Engineer: The target is a type II toxin-antitoxin system VapC family toxin from Nguyenibacter vanlangensis.

Target sequence: MYFDSQALTALLSDEALARKLAPAIQADWKRMTTPLAVVETVLALGKPHEPGKTHAETQDAVASFLDAHDIELRDMPPGSKLVPLAGEAAGNIAAPDVVHCLNAACAAYYEMEMFRIDDALAALPGLPGLQSRDTTGDVDSEI

Starting minibinder: DKKRREYYERLKELLKRLKKVIGGEVGDEIVRTYKRVFLQLFDEDNLVEMFLYSLEKKVEKMEKEAR

Structure prediction before any mutation:
């Protein structure tokens, strides 16, 4: 699984979400991110005027999160691979932004699937009232 | 060539602005990361333009939040 800045930002800003998704985060034994995703996360969460949430403290929080979940920090791909893969990602995304295209290119280069919060939530087993409301009786066949 | 040099000068200006908001070792590390990513992209004008635009918007937002 490849963790981009969107995933890291969500998981670091919401402890309850991170706890709920901890099994999904660790489901794949290969877990990675890149320096771009880390830096983007620090910029998204850092607050220059808020004690405990400065950019330096946020950087430490990101590093601790990667370590706690055994998420490997791998280098950016070489430009000869990154550029064509980013172009392919841009062709496959309805409203691409460059950072999303670069993250998708990193995931593709390392042959990783991207970790998506919404997909991980939808895949959680047995949560009451979560999946399609199949619980009002025994078995609900509309799903 | 000359276009590549202009892109790099634009990057340097944006990173100076970023460093004014985020000082210290964390600021230096962020600057190094963006420089490294830029170097991976520098042969493709469209990606470089999009990257610099995205960075500029982030820098503008951070400058507003720091005021």
């Amino acid at each position: 699984m490849y963790f981009d800045s969107q995933a890291l930002t969500a998981l670091l800003s919401d402890e309850a979400l991170a706890r709920k998704l901890a099994p999904a985060i660790q489901a794949d034994w290969k877990r990675m991110t890149t320096p771009l995703a880390v830096v983007e996360t620090v910029l998204a969460l850092g607050k220059p005027h808020e004690p405990g949430k400065t950019h330096a403290e946020t950087q430490d929080a990101v590093a601790s999160f990667l370590d706690a979940h055994d998420i490997e920090l791998r280098d950016m791909p070489p430009g000869s691979k990154l550029v064509p893969l980013a172009g392919e990602a841009a062709g496959n995304i309805a409203a691409p932004d460059v950072v999303h295209c670069l993250n998708a290119a990193c995931a593709a280069y390392y042959e990783m699937e991207m970790f998506r919060i919404d997909d991980a939530l939808a895949a959680l087993p047995g949560l009451p009232g979560l999946q399609s409301r199949d619980t009002t009786g025994d078995v609900d066949s509309e799903i | 060539d000359k276009k590549r040099r202009e892109y790099y000068e634009r990057l340097k200006e944006l990173l100076k602005r970023l460093k004014k908001v985020i000082g210290g070792e964390v600021g230096d590390e962020i600057v190094r990361t963006y420089k490294r990513v830029f170097l991976q992209l520098f042969d493709e004008d469209n990606l470089v333009e999009m990257f610099l635009y995205s960075l500029e918007k982030k820098v503008e937002k951070m400058e507003k939040e720091a005021r």

Analyst: All structures and binding outcomes here are computed predictions, not measurements.

Engineer: The first variant has I22Y and F51N. The binder's I22 rests on target H55, and its F51 on target L102.

Analyst: The pair is predicted to be strongly deleterious. Y22 keeps H55 and adds target P48, but N51 shifts to target V98. A small polar side chain may cover that hydrophobic patch poorly, though either replacement could be responsible.

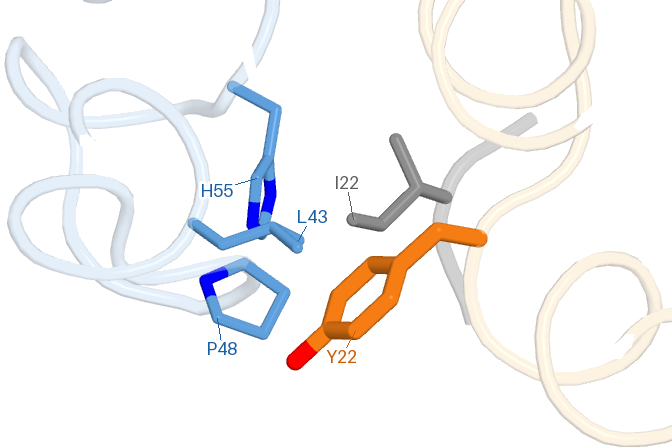
I22Y beside target L43, P48 and H55, with the old side chain gray, the new one orange and target residues blue. Each close-up shows one of several predicted models, with close polar atoms joined by dashes; the description keeps to bonds found in a majority of the models.

Engineer: What about E25K and E29Y in helix 2? E25 has no steady contact, and E29 only grazes target Q59.

Analyst: This ranks higher and becomes the parent. K25 stays unengaged, while Y29 lies against target V39. The ring plausibly adds hydrophobic cover, but the altered charge may also matter.

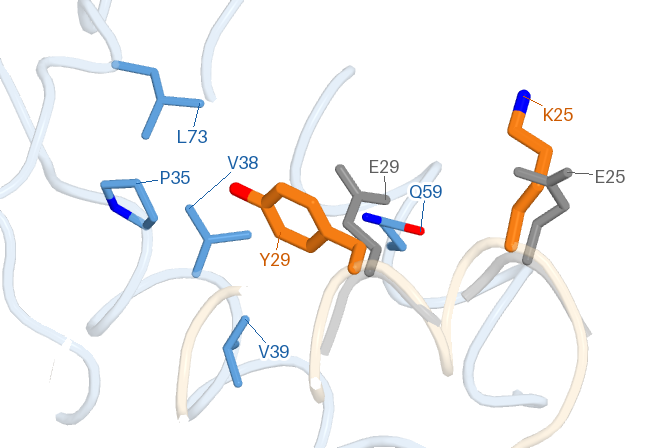
E29Y and E25K with target P35, V38, V39, Q59 and L73.

Engineer: Next come I22M and T33S. I22 touches target H55, and T33 sits against target P35 and V39.

Analyst: They are computed to be highly unfavorable, and the binder has no reliable placement. Both replacements remove a branched side chain, which might loosen the fit.

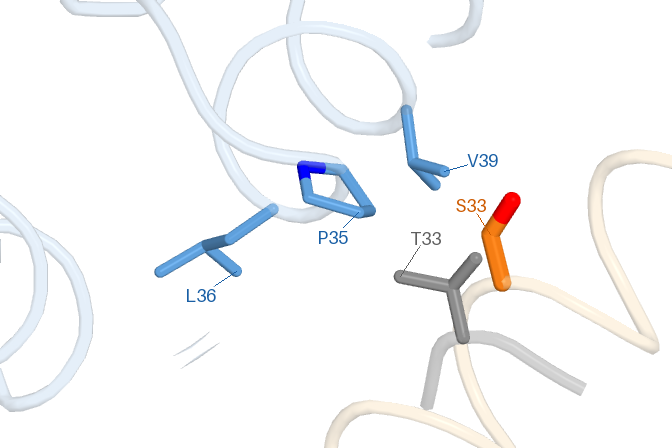
T33S with target P35, L36 and V39.

Engineer: And L41I with S54H? L41 contacts target L102, while S54, in helix 3, skims target V98 and V99.

Analyst: That is predicted to be beneficial, so both carry forward. I41 moves to target V83. H54 reaches both valines and hydrogen-bonds to target E40. Histidine seems suited to a site where nonpolar and acidic groups meet, though its contribution isn't isolated.

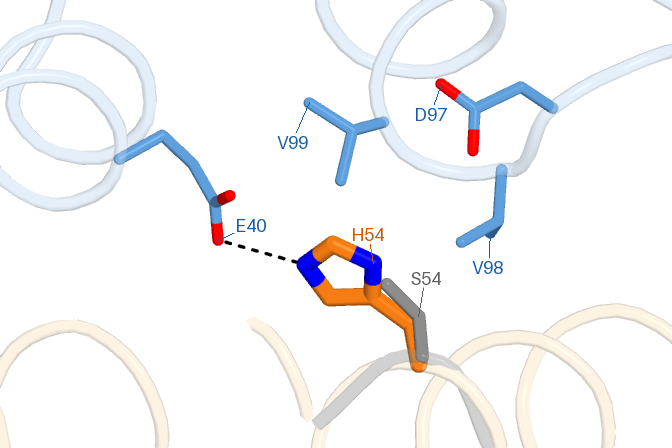
S54H with target E40, D97, V98 and V99.

Engineer: Take I30K and F51Y. I30 covers target V39 and L43, and F51 now only brushes target V98 and L102.

Analyst: The variant ranks far lower. K30 keeps its neighbors, adds target V42 and hydrogen-bonds to target Q59, while Y51 meets L102. Placing a charge and a hydroxyl against hydrophobic surfaces may cost more than these contacts return.

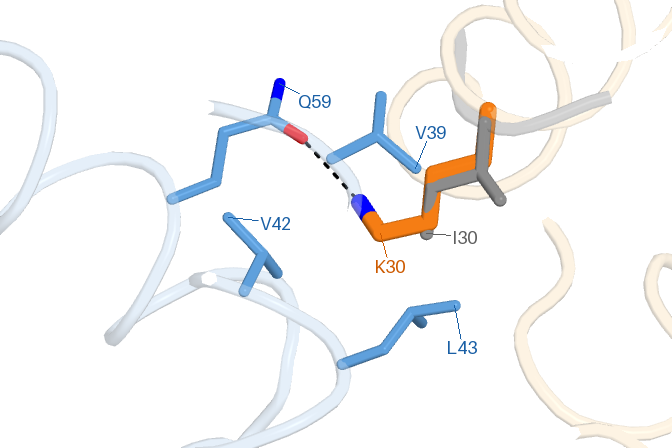
I30K with target V39, V42, L43 and Q59.

Engineer: How do E44M, M50S, E65D and A66Q fare? E44 touches target V83, and M50 target V98. E65 grazes the target's G46 to H49 loop, where A66 makes a backbone hydrogen bond to H49.

Analyst: Together they are computed to be unfavorable. M44 and S50 keep those contacts, but D65 barely reaches H49 and Q66 disengages. A weaker hold on the loop is one possible cause.

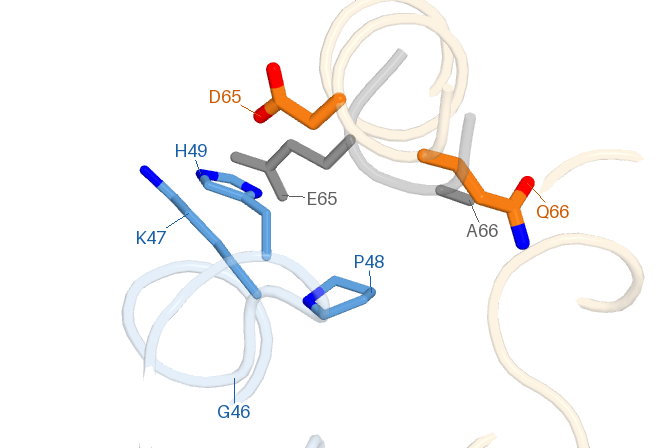
E65D and A66Q with target G46, K47, P48 and H49.

Engineer: Consider Y29V and V37H. Y29 lies on target V39, and V37 against target L36 and M76.

Analyst: A large deleterious effect is predicted. V29 loses V39 and just skims target Q59. H37 keeps both neighbors, but its bulkier, polar ring probably suits them less well than valine does.

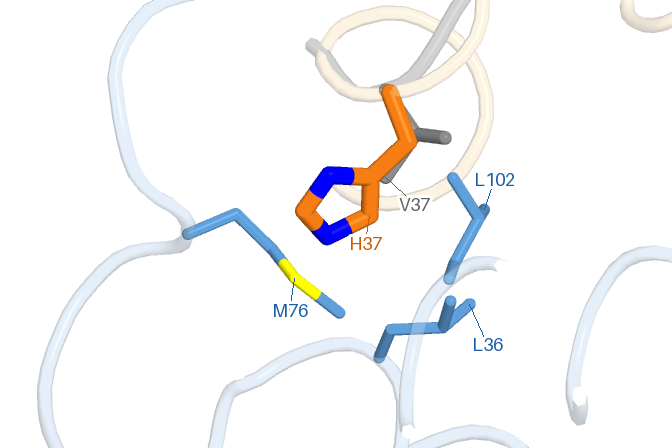
V37H with target L36, M76 and L102.

Engineer: What of I30F and E65K? I30 rests on target V39 and L43, and E65 is at the fringe of the target's loop.

Analyst: This ranks lower, despite added contacts. F30 gains target V42. K65 touches target P48 and hydrogen-bonds to the backbone of target L43 and G46, with a backbone bond to H49 too. The contacts don't explain the decline.

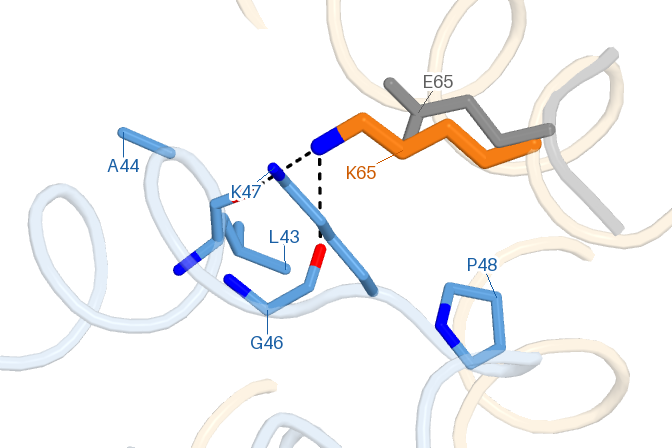
E65K with target L43, A44, G46, K47 and P48.

Engineer: Now Y29S, L47I, F51L and R67K. Y29 contacts target V39, and L47 target V83 and A86. F51 brushes target V98 and L102, and R67 brushes target H49.

Analyst: The set is computed to be unfavorable. S29 gives up V39, I47 gives up A86, and L51 only grazes V98, while K67 changes little. Several small losses of hydrophobic cover may add up.

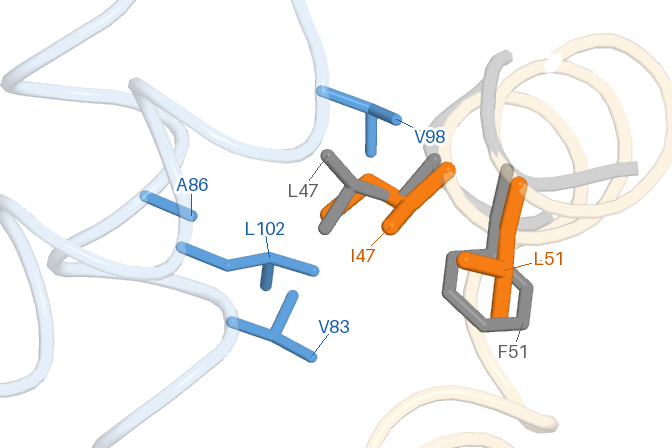
L47I and F51L with target V83, A86, V98 and L102.

Engineer: Then Y34H and E44D? Y34 lies against target V39, E40 and L43 and hydrogen-bonds to that glutamate. E44 touches target V83.

Analyst: They are predicted to be neutral, and the parent stays. H34 loses L43 but retains V39 and the hydrogen bond, and D44 retains V83. A smaller ring that can still donate that bond appears adequate.

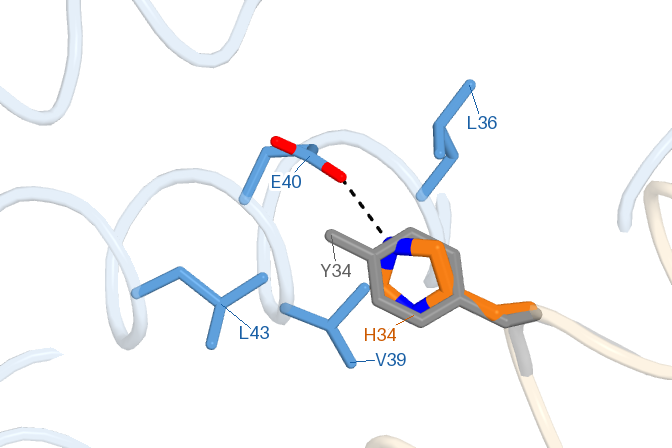
Y34H with target L36, V39, E40 and L43.

Engineer: Suppose we make Y29E and E65Y, where Y29 covers target V39 and E65 skims the target's loop.

Analyst: It ranks about level, so neither is kept. E29 trades V39 for a hydrogen bond to target Q59. Y65 rests on target P48 and makes a backbone hydrogen bond to H49. Gains may offset a loss, or tyrosine at 29 may be dispensable.

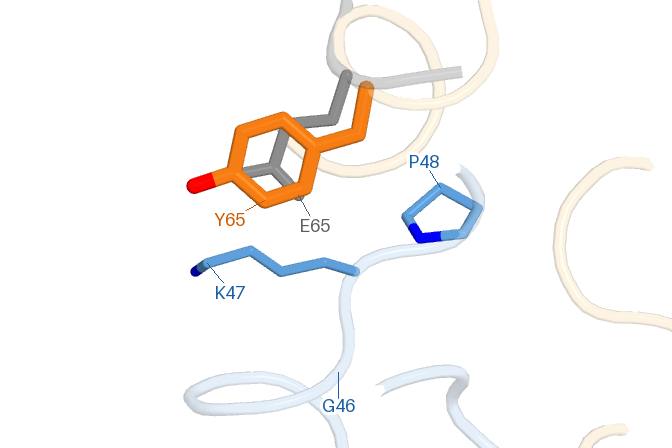
E65Y with target G46, K47 and P48.

Engineer: What happens with T33Y and L47D? T33 meets target P35 and V39, and L47 meets target V83 and A86.

Analyst: The variant ranks much lower, with no trustworthy bound arrangement. Tyrosine may be too large for the threonine's space, and aspartate would bring charge to a nonpolar patch. Either could suffice.

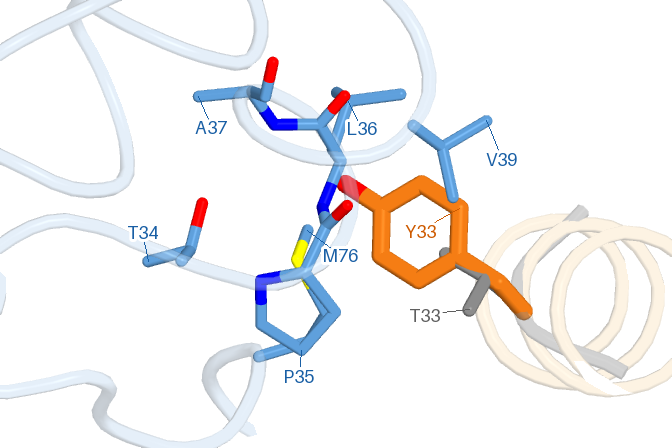
T33Y, laid onto the parent's pose, with target T34, P35, L36, A37, V39 and M76.

Engineer: How about E44D with M50A? E44 contacts target V83, and M50 target V98.

Analyst: The predicted effect is neutral, leaving the parent in place. Both shorter side chains keep those contacts, suggesting that neither position needs its full length.

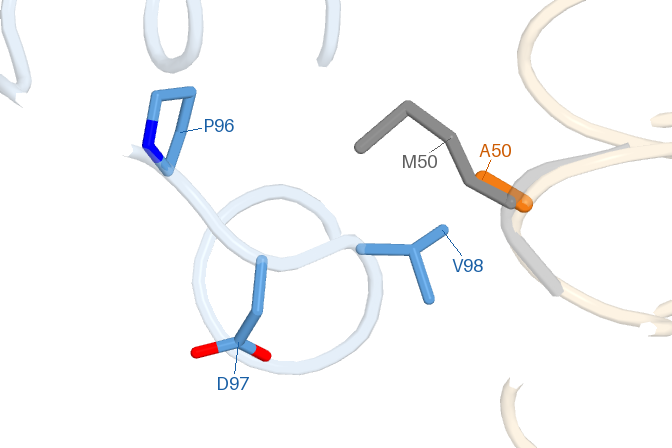
M50A with target P96, D97 and V98.

Engineer: Next are I30W, Y34Q, Q40E and F51G. I30 and Y34 share target V39 and L43, and Y34 also bonds to target E40. Binder Q40 hydrogen-bonds to the backbone of target P77, and F51 grazes target V98 and L102.

Analyst: This is computed to be very unfavorable, and the binder's position becomes uncertain. Tryptophan could crowd the interface, two other rings disappear, and glycine tends to destabilize helices. The causes can't be separated.

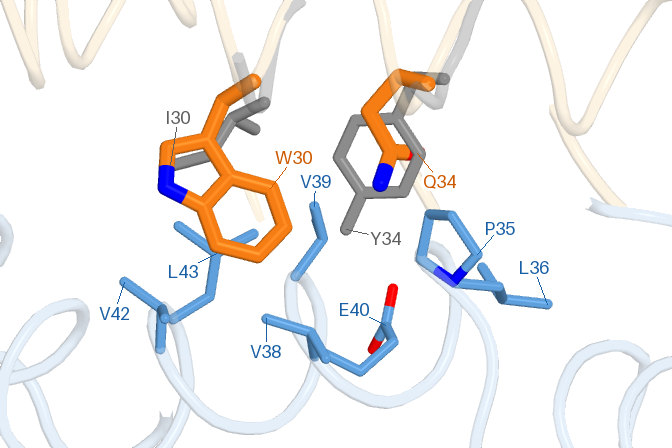
I30W and Y34Q, laid onto the parent's pose, with target P35, L36, V38, V39, E40, V42 and L43.

Engineer: And Q40K, E44D, V48A and R67Q? Q40 bonds to target P77's backbone, and E44 touches target V83. V48 has no steady partner, and R67 barely reaches target H49.

Analyst: The combination ranks higher and is the new parent. K40 keeps the hydrogen bond and lays its chain against target M76 and L82. Q67 makes a backbone hydrogen bond to H49, D44 keeps V83, and A48 stays unengaged. Since E44D appears in two neutral variants, the gain more likely comes from the others.

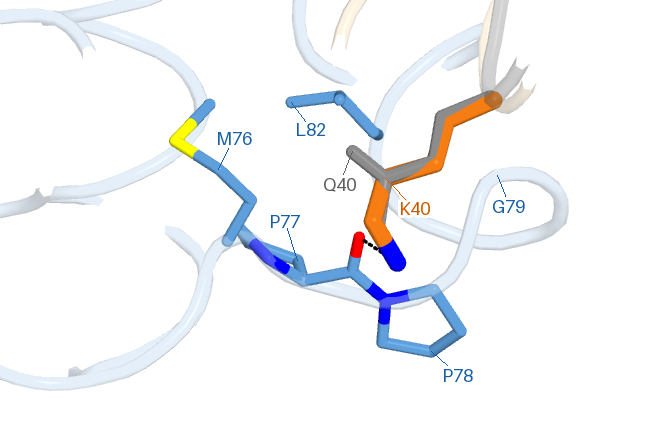
Q40K with target M76, P77, P78, G79 and L82.

Engineer: What about I30P and M50I? I30 covers target V39 and L43, and M50 now touches target P96 and V98.

Analyst: They are predicted to be severely deleterious. P30 loses L43, and I50 loses P96. Proline within helix 2 is the likelier cause, since it disrupts helical hydrogen bonding and position 50 appears to tolerate alanine.

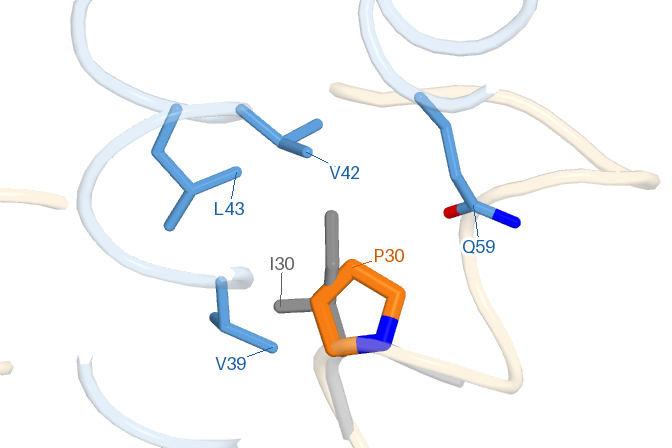
I30P with target V39, V42, L43 and Q59.

Engineer: Which design is best overall?

Analyst: The one carrying E25K, E29Y, Q40K, L41I, E44D, V48A, S54H and R67Q. It ranks far higher than the start, with a confidently predicted interface.

Final sequence: DKKRREYYERLKELLKRLKKVIGGKVGDYIVRTYKRVFLKIFDDDNLAEMFLYHLEKKVEKMEKEAQ

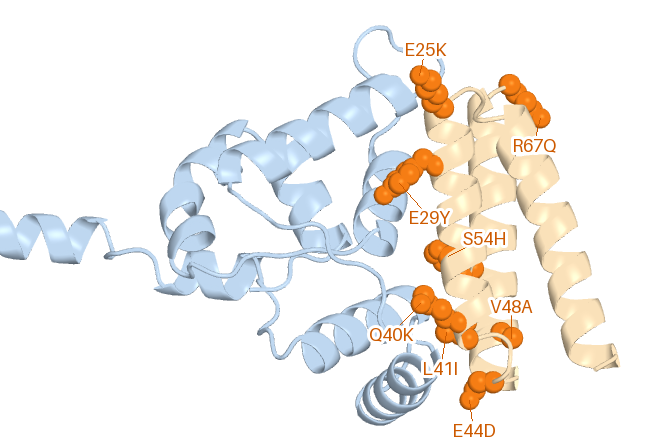
The whole final complex, target pale blue and binder pale orange, with side chains that differ from the start as orange spheres.

Engineer: So what does this target want from a binder?

Analyst: The predictions favor close hydrophobic cover of two areas. Around target P35, V39 and L43, the binder uses compact, branched I30 and T33, flanked by Y29 and Y34. Across target M76, L82, V83, A86, V98 and L102, it uses nonpolar V37, I41, L47 and F51. Binder I22 and V26 cover target H55.

The favored polar groups have specific partners. Target E40 takes hydrogen bonds from binder Y34 and H54 and a salt bridge from K58. Binder K40 reaches the backbone of target P77, and the binder's C-terminus makes backbone bonds to H49. Positions 44 and 50 seem to accept shorter side chains.

The predictions argue against charge, proline or large rings at 30, resizing 33, polar residues at 37 or 47, and replacing F51, although each comes with other replacements, so individual blame is inferred. Extra contacts alone don't ensure better predicted binding.